How side chains on a small helical binder meet a greasy patch with polar edges on a flavodoxin family protein

The target here is a flavodoxin family protein from a Spirochaetaceae bacterium, and the site on it poses a mixed problem. Its centre is a helix that shows mostly oily side chains, which favour close, water-free contact. Around that centre lie loops with hydroxyl groups, exposed backbone and positive charge, where a purely oily surface would leave polar groups unsatisfied. A binder has to serve both. All the structures and binding effects described below are computed estimates, not measurements, and only experiments could confirm them.

Target sequence: MKTNVVYFSRTGNNGRLARAIARALEDKGHAAELNQLKTTHPNASVIPTVLMSVFKMPARLVDPPVIKDGDLLVLVGPVWASAMCPAIRAFLGTLPDLGGRKVLNIVAGFNPHENVVRDINHKIKTHNSGLIVSDALRLRDVDNPEKMSEYAEGMVKRILA

Starting binder sequence: MSIVDKLLEELQGLSNEEKQERIVELFEENKPILSKKDAGLKVIQEMIKKLKEKGDYELASKLEKARRILKELFGNPEVFKEFFYYS

The binder is a minibinder built from helices. Its second and fourth helices lie along the target's oily helix, from Val46 to Phe55. Its last helix reaches towards the target's Arg10, Trp80 and Phe110. Each step below is compared with the working design, meaning the best one so far.

Q: Gln20, on the binder's second helix, packs against the target's Phe55. Tyr85, on the last helix, uses its backbone to hydrogen-bond to the target's Thr11 and Asn13. Is putting proline in place of Gln20 and asparagine in place of Tyr85 expected to increase the affinity of the binder for the target?

A: No; a decrease is expected. Pro20 touches the target's Phe55 and Met57, and Asn85 keeps both backbone bonds, but nearby Val24 loses Phe55 and Phe27 loses Pro48. Proline fits poorly inside a helix, which may be the trouble, though this pair cannot prove it. The working design stays as it was.

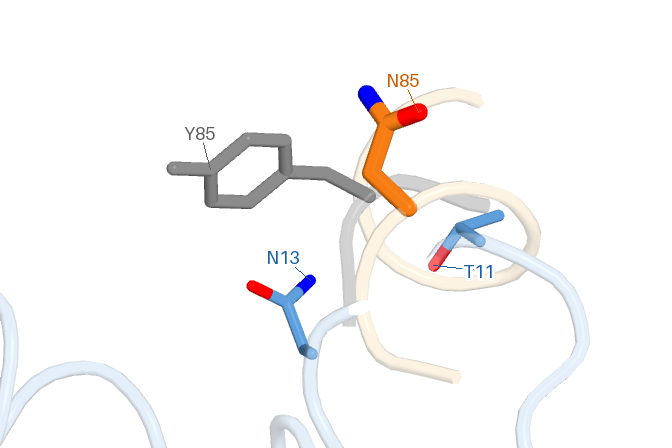
Asparagine in place of the binder's Tyr85, near the target's Thr11 and Asn13, with the old side chain gray, the new one orange and the target's residues blue. Each close-up shows one of several predicted models, with close polar atoms joined by dashes; the text counts only contacts that most of the models share.

Q: Gly40, on the third helix, only just reaches the target's Ile47. Lys65, on the fourth, lies against the target's Val54. Could you give me your best estimate of whether leucine in place of Gly40 with glycine in place of Lys65 strengthens, weakens or preserves binding to the target?

A: Weakens, by this estimate. Leu40 does pack on Ile47, but Gly65 has little left to offer Val54. Elsewhere the binder's Phe27 loses Pro48 and Leu59 loses Phe55. Glycine has no side chain and tends to loosen a helix, a possible reason, but the two mutations are not separated. Neither is kept.

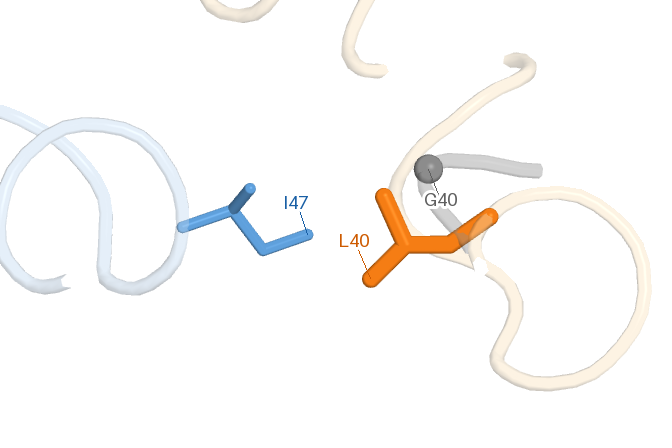
Leucine in place of the binder's Gly40, near the target's Ile47.

Q: Glu28, on the second helix, rests on the target's Pro48. Lys31, in the loop that follows, reaches with its side chain to the backbone of the target's Asn43. If leucine replaced Glu28 and glutamate replaced Lys31, would the complex with the target be more or less stable?

A: More stable, according to the prediction. Leu28 packs on the target's His41 as well as Pro48, and Glu31 hydrogen-bonds to Ser45, including its backbone. An uncharged side chain probably suits Pro48 better than a charged one, although the credit belongs to the pair. Both mutations join the working design.

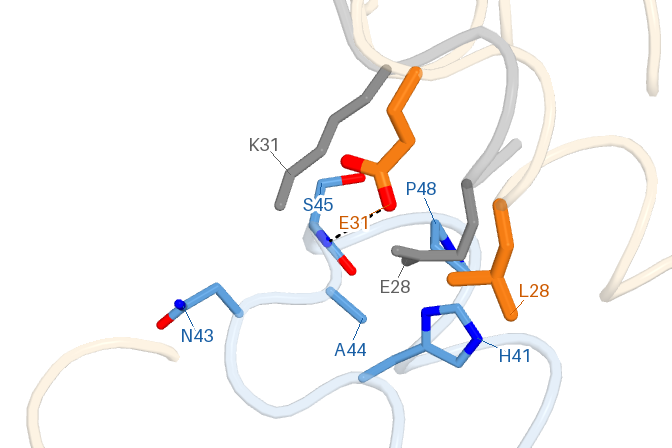
Leucine in place of the binder's Glu28 and glutamate in place of Lys31, near the target's His41, Asn43, Ala44, Ser45 and Pro48.

Q: Val24, on the second helix, packs among the target's Leu51, Met52, Phe55 and Met57. Ile69, on the fourth helix, packs on Val50. State whether alanine in place of Val24 together with aspartate in place of Ile69 is favourable or unfavourable for binding.

A: Unfavourable, as predicted. Ala24 keeps only Met57, and Asp69 barely meets the target's Val50, Val54 and Ala81. The likely reason is a loss of oily surface, made worse by a negative charge placed among oily side chains. How the cost divides between the two is unknown. The working design is unchanged.

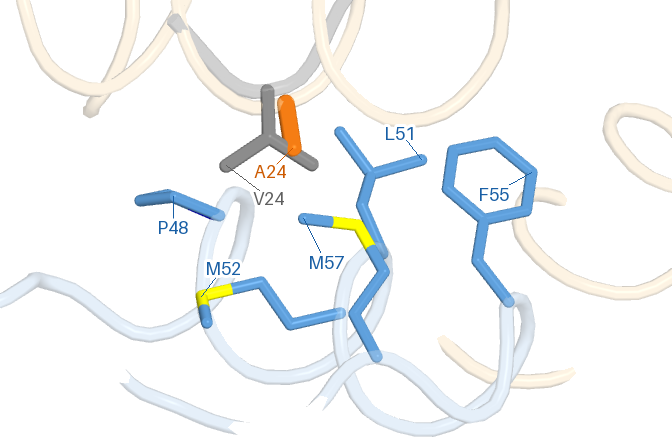
Alanine in place of the binder's Val24, near the target's Pro48, Leu51, Met52, Phe55 and Met57.

Q: Phe27 packs on the target's Ile47, Pro48 and Leu51, and its neighbour Leu28 on His41 and Pro48. Is binding lost with methionine in place of Phe27 and histidine in place of Leu28?

A: No, it's preserved, as far as the prediction can tell. Both newcomers touch the same target residues as before, while Val24 gives up Leu51 and Phe74 picks up Val46. Methionine is also oily, and histidine is usually uncharged, so the surface probably keeps much of its character. With no gain to show, the pair is set aside.

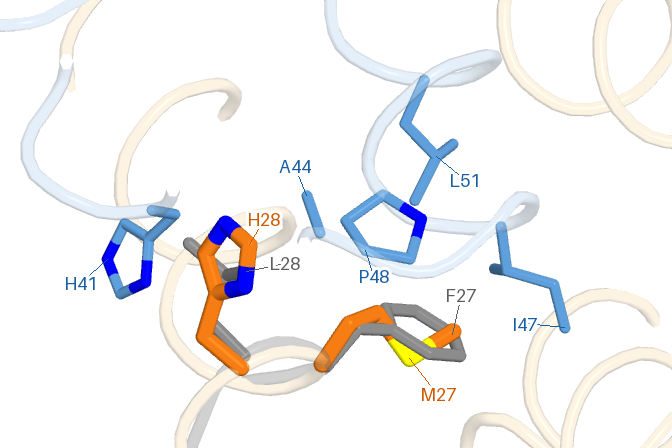
Methionine in place of the binder's Phe27 and histidine in place of Leu28, near the target's His41, Ala44, Ile47, Pro48 and Leu51.

Q: Ser15, in a loop, has no steady contact with the target. Tyr85 still offers only its backbone, to Thr11 and Asn13. Is binding to the target preserved in the variant with threonine in place of Ser15 and lysine in place of Tyr85?

A: Yes, essentially preserved, by prediction. Thr15 remains without a steady contact and Lys85 makes the same two backbone bonds. Ser87 loses a hydrogen bond to the target's Trp80, without visible cost. A side chain that does not take part can probably change freely if the backbone holds its place. The mutations are not carried forward.

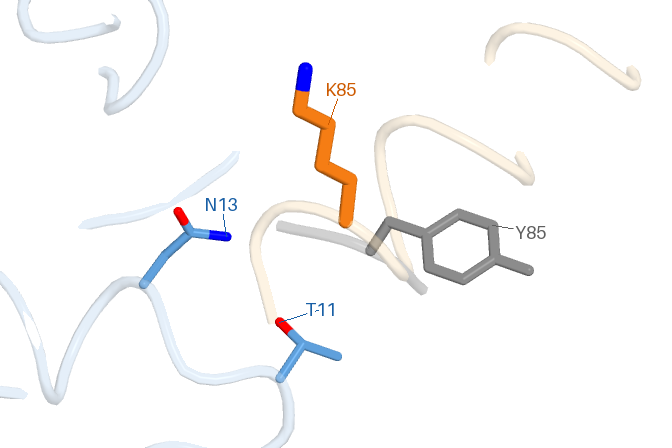
Lysine in place of the binder's Tyr85, near the target's Thr11 and Asn13.

Q: Lys36, in a loop, hardly meets the target's Ile47. Ser87, at the binder's very end, bonds backbone to backbone with Arg10, uses its backbone again to reach Thr11, hydrogen-bonds to Trp80, and packs on Arg10 and Trp80. Is methionine in place of Lys36 with threonine in place of Ser87 expected to increase the affinity of the binder for the target?

A: No; no change is expected. Met36 is as marginal as Lys36 was. Thr87 keeps its backbone bonds to Arg10 and Thr11 and packs on Pro78 and Trp80, but loses the hydrogen bond to Trp80. Serine and threonine are chemically close, which may explain the even result. The working design keeps Lys36 and Ser87.

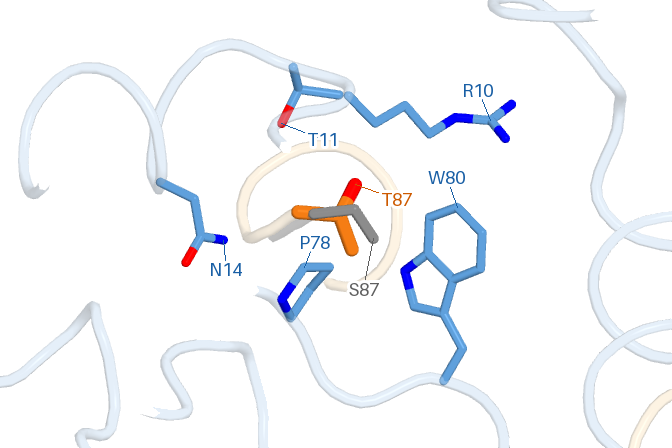
Threonine in place of the binder's Ser87, near the target's Arg10, Thr11, Asn14, Pro78 and Trp80.

Q: Glu21, on the second helix, packs on the target's Met57, and Lys65 on Val54. Could you give me your best estimate of whether lysine in place of Glu21 plus arginine in place of Lys65 strengthens, weakens or preserves binding to the target?

A: Preserves it, by this estimate. Lys21 still packs on Met57, although its positive charge now sits close to the target's Arg60. Arg65 only grazes Val54 and Ala81. Both sites may be exposed enough to water for charge to matter little. Neither mutation is adopted.

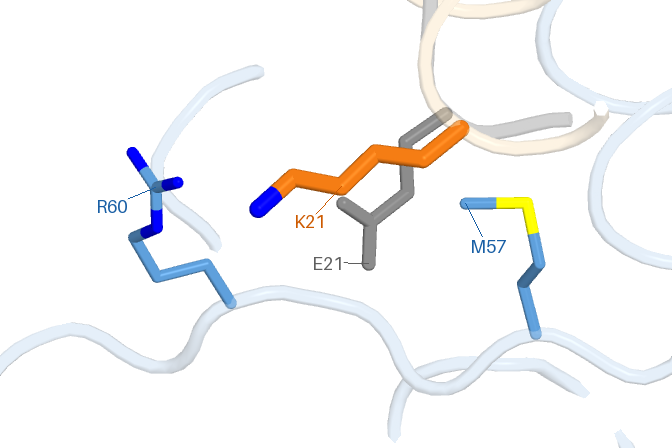
Lysine in place of the binder's Glu21, near the target's Met57 and Arg60.

Q: Asparagine in place of Tyr85 returns, this time alone. Tyr85 still makes its backbone bonds to the target's Thr11 and Asn13. If this mutation went into the binder, would the complex with the target be more or less stable?

A: About equally stable, the prediction says. Asn85 keeps both backbone bonds. This casts suspicion back on proline in place of Gln20, the partner in the earlier losing pair, though the working design has changed since then. Tyr85 stays.

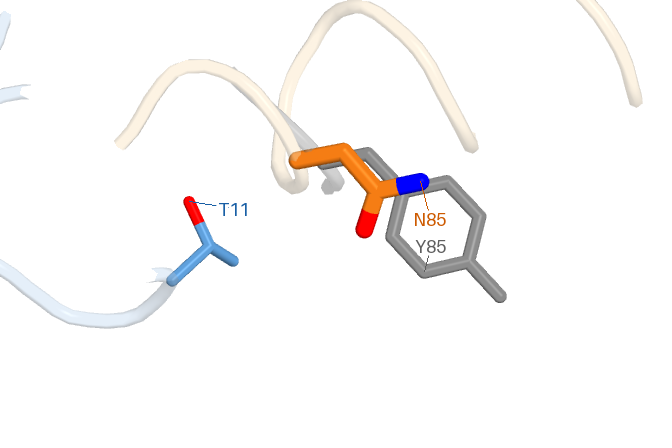
Asparagine in place of the binder's Tyr85, near the target's Thr11.

Q: On the last helix, Phe80 packs on the target's Val46, and Phe84 packs on Arg10 and Val46. State whether leucine in place of Phe80 together with methionine in place of Phe84 is favourable or unfavourable for binding.

A: Favourable, in prediction. Leu80 stays on Val46, and Met84 covers Ser45 and Val46. Around them, Phe74 and Phe83 gain Val46 and Val79 gains Phe110, while Ser87 loses its backbone pairing with Arg10. Slimmer oily side chains may let the neighbours settle closer, but the two effects cannot be separated. Both mutations are carried forward.

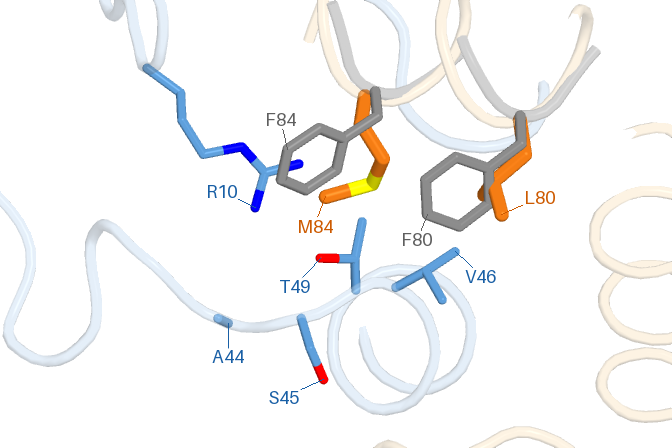
Methionine in place of the binder's Phe84 and leucine in place of Phe80, near the target's Arg10, Ala44, Ser45, Val46 and Thr49.

Q: Lys65 packs on the target's Val54. Is binding lost with glutamate in place of Lys65, a full reversal of charge?

A: No, it's preserved, by prediction. Glu65 packs on Val54 just as lysine did. The contact probably relies on the carbon chain and not on the charge at its tip. The working design retains Lys65.

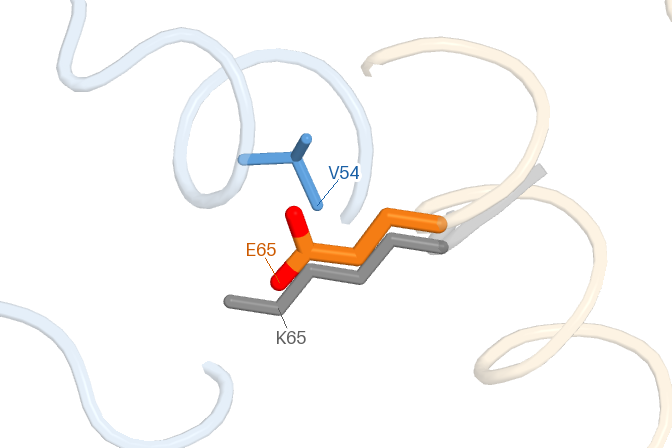
Glutamate in place of the binder's Lys65, near the target's Val54.

Q: Ser35, in a loop, hydrogen-bonds to the target's Ser45. Leu70, on the fourth helix, packs on Val46, Ile47 and Val50. Is binding to the target preserved in the variant with leucine in place of Ser35 and tyrosine in place of Leu70?

A: No, it's strongly reduced in the prediction. Leu35 trades its hydrogen bond for packing on Ser45, and Tyr70 keeps only Ile47. The binder's Phe74 also loses Ile47, and Leu80 loses Val46. Tyrosine is bulkier than leucine and carries a polar hydroxyl, a poor match for an oily pocket, though the lost serine may contribute. Neither mutation is kept.

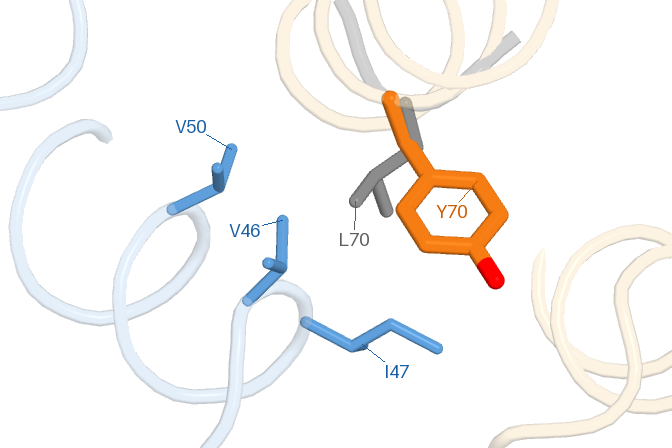
Tyrosine in place of the binder's Leu70, near the target's Val46, Ile47 and Val50.

Q: Phe27 packs on the target's Ile47, Pro48 and Leu51. Tyr86, near the end of the last helix, packs on Asn13, Gly109, Phe110 and Leu139. Is methionine in place of Phe27 with arginine in place of Tyr86 expected to increase the affinity of the binder for the target?

A: No; a decrease is expected. Arg86 keeps only a backbone bond to Asn13, and Met27 now barely meets its three partners. Methionine there was tolerated in an earlier pair, so the likelier culprit is the exchange of an aromatic ring for a charged chain beside Phe110 and Leu139. That remains an inference. The working design stands.

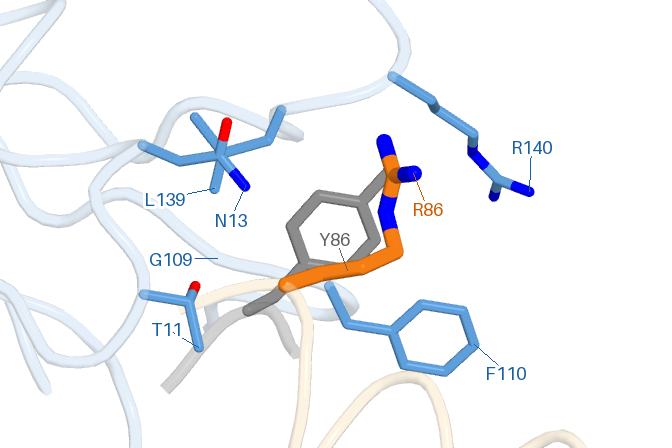
Arginine in place of the binder's Tyr86, near the target's Thr11, Asn13, Gly109, Phe110, Leu139 and Arg140.

Q: Leu34, in a loop, scarcely reaches the target's Ile47. Ala66, on the fourth helix, packs on Val54. Could you give me your best estimate of whether phenylalanine in place of Leu34 and tryptophan in place of Ala66 strengthens, weakens or preserves binding to the target?

A: Weakens, by this estimate, even though Trp66 packs on Ile47, Val50 and Leu51 and its side chain hydrogen-bonds to the backbone of Ile47. Phe34 adds little. Meanwhile Phe27 loses Leu51, Leu28 loses Ala44 and Lys65 loses Val54. So large a side chain probably crowds its neighbours out. Both mutations are dropped.

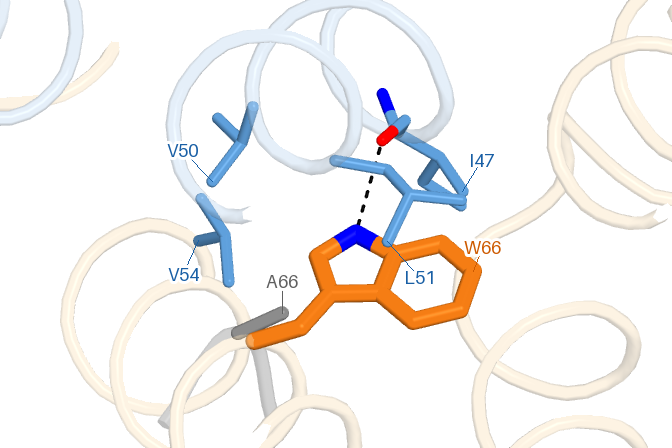
Tryptophan in place of the binder's Ala66, near the target's Ile47, Val50, Leu51 and Val54.

Q: Phe83, on the last helix, packs on the target's Val46, Thr49, Val50 and Ala81. If isoleucine took the place of Phe83, would the complex with the target be more or less stable?

A: More stable, the prediction says. Ile83 turns to Trp80 and Phe110, Met84 also gains Trp80, Ile69 gains Ala81 and Tyr86 gains Arg140. Some contacts go, including those of Tyr86 with Asn13 and Phe74 with Val46. A smaller oily side chain may fit better here. This mutation stands alone, so the gain is its own, and it joins the working design.

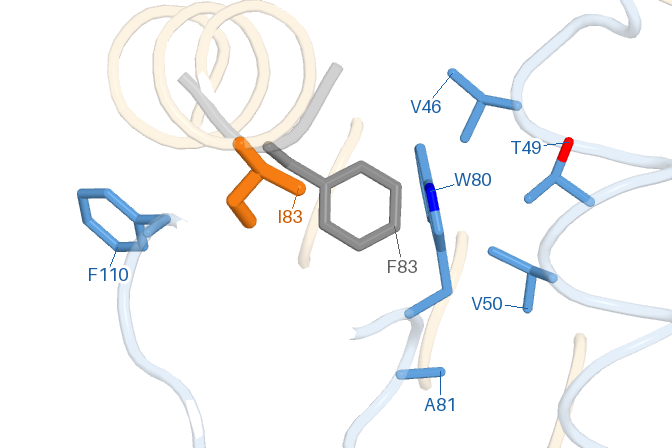
Isoleucine in place of the binder's Phe83, near the target's Val46, Thr49, Val50, Trp80, Ala81 and Phe110.

Q: Leu70 packs on the target's Val46, Ile47 and Val50, and Glu82, on the last helix, packs on Phe110. State whether lysine in place of Leu70 with arginine in place of Glu82 is favourable or unfavourable for binding.

A: Strongly unfavourable, by prediction. Lys70 holds only Ile47. Arg82 still packs on Phe110 but brings a positive charge close to the target's Arg140. A charged group among oily side chains is costly, and like charges repel; either could contribute. Leu70 and Glu82 remain.

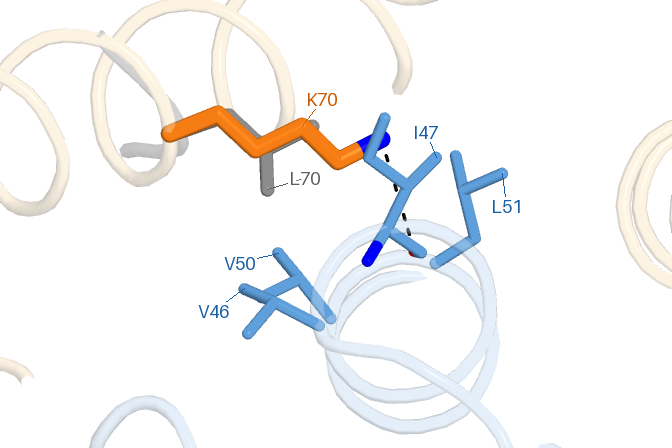
Lysine in place of the binder's Leu70, near the target's Val46, Ile47, Val50 and Leu51.

Q: Ile83 packs on the target's Trp80 and Phe110, and Met84 on Val46 and Trp80. Is binding lost with phenylalanine back in place of Ile83 and lysine in place of Met84?

A: Yes, binding is predicted to decline, and by a large margin. Phe83 returns to Val46 and Thr49, and Lys84 keeps Val46 alone, so both lose Trp80. Undoing the isoleucine was expected to cost something; the charge of lysine in oily surroundings probably adds to it. The working design is left alone.

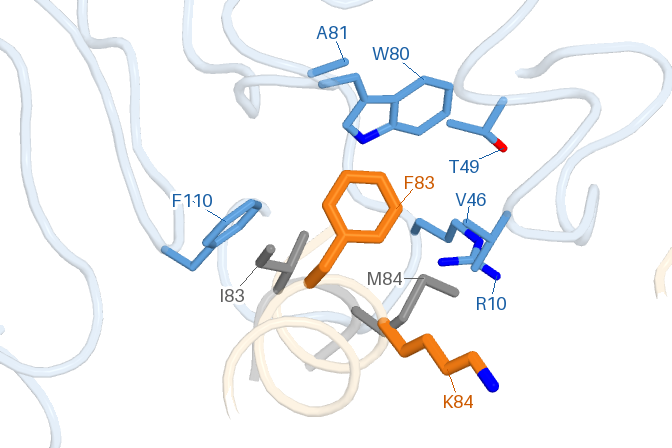
Phenylalanine in place of the binder's Ile83 and lysine in place of Met84, near the target's Arg10, Val46, Thr49, Trp80, Ala81 and Phe110.

Q: Glu25, on the second helix, forms a salt bridge with the target's Arg60, and Lys65 packs on Val54. Is binding to the target preserved in the variant with glycine in place of Glu25 and glutamine in place of Lys65?

A: Yes, essentially preserved, in the prediction. Gly25 has no steady contact, while Gln65 still packs on Val54. The contacts alone do not explain why losing the salt bridge costs nothing visible; one at a watery edge often adds little. The pair is not adopted.

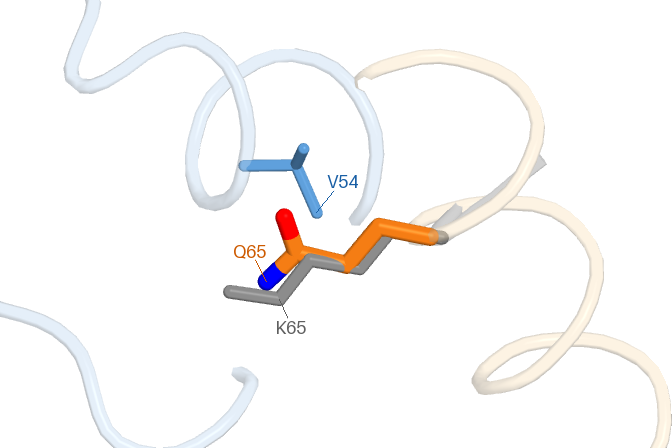
Glutamine in place of the binder's Lys65, near the target's Val54.

The best design overall is therefore the start with leucine in place of Glu28, glutamate in place of Lys31, leucine in place of Phe80, isoleucine in place of Phe83 and methionine in place of Phe84. It is predicted to bind far better than the start.

Final binder sequence: MSIVDKLLEELQGLSNEEKQERIVELFLENEPILSKKDAGLKVIQEMIKKLKEKGDYELASKLEKARRILKELFGNPEVLKEIMYYS

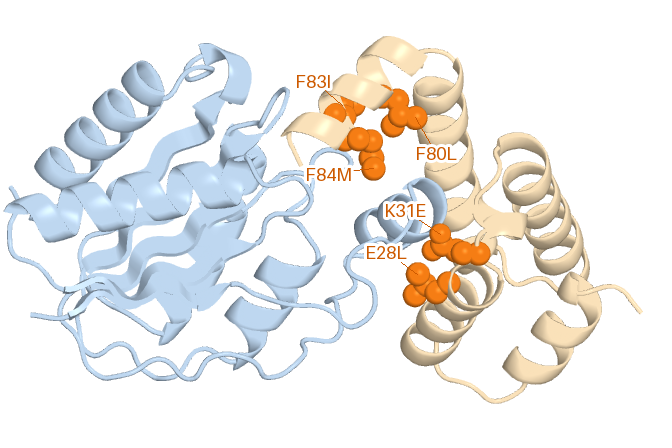
The whole final complex, with the target pale blue, the binder pale orange and the side chains that differ from the start as orange spheres.

What does this target want from a binder? The predictions favor an oily core. At position 70, leucine spans the target's Val46, Ile47 and Val50, and both pairs that put a polar or charged side chain there fared far worse. Val24 and Ile69 appear to belong to the same core, though they were only tested together. Phe27 may accept methionine, with less certainty.

On the last helix, the predictions favor oily side chains of moderate size: isoleucine at 83, the one gain isolated to a single mutation, with leucine at 80 and methionine at 84. Tyr86 is best kept aromatic beside Phe110 and Leu139. At the loop edge, an uncharged residue at 28 and glutamate at 31 look useful, the latter for its hydrogen bonds to Ser45.

Other places are forgiving. Position 85 works through its backbone, so its side chain can vary, and position 65 accepts lysine, arginine, glutamate or glutamine, while glycine appeared only in a losing pair. What to avoid, on these predictions, is charge in the oily core, a very large side chain at 66 and, probably, proline within the second helix.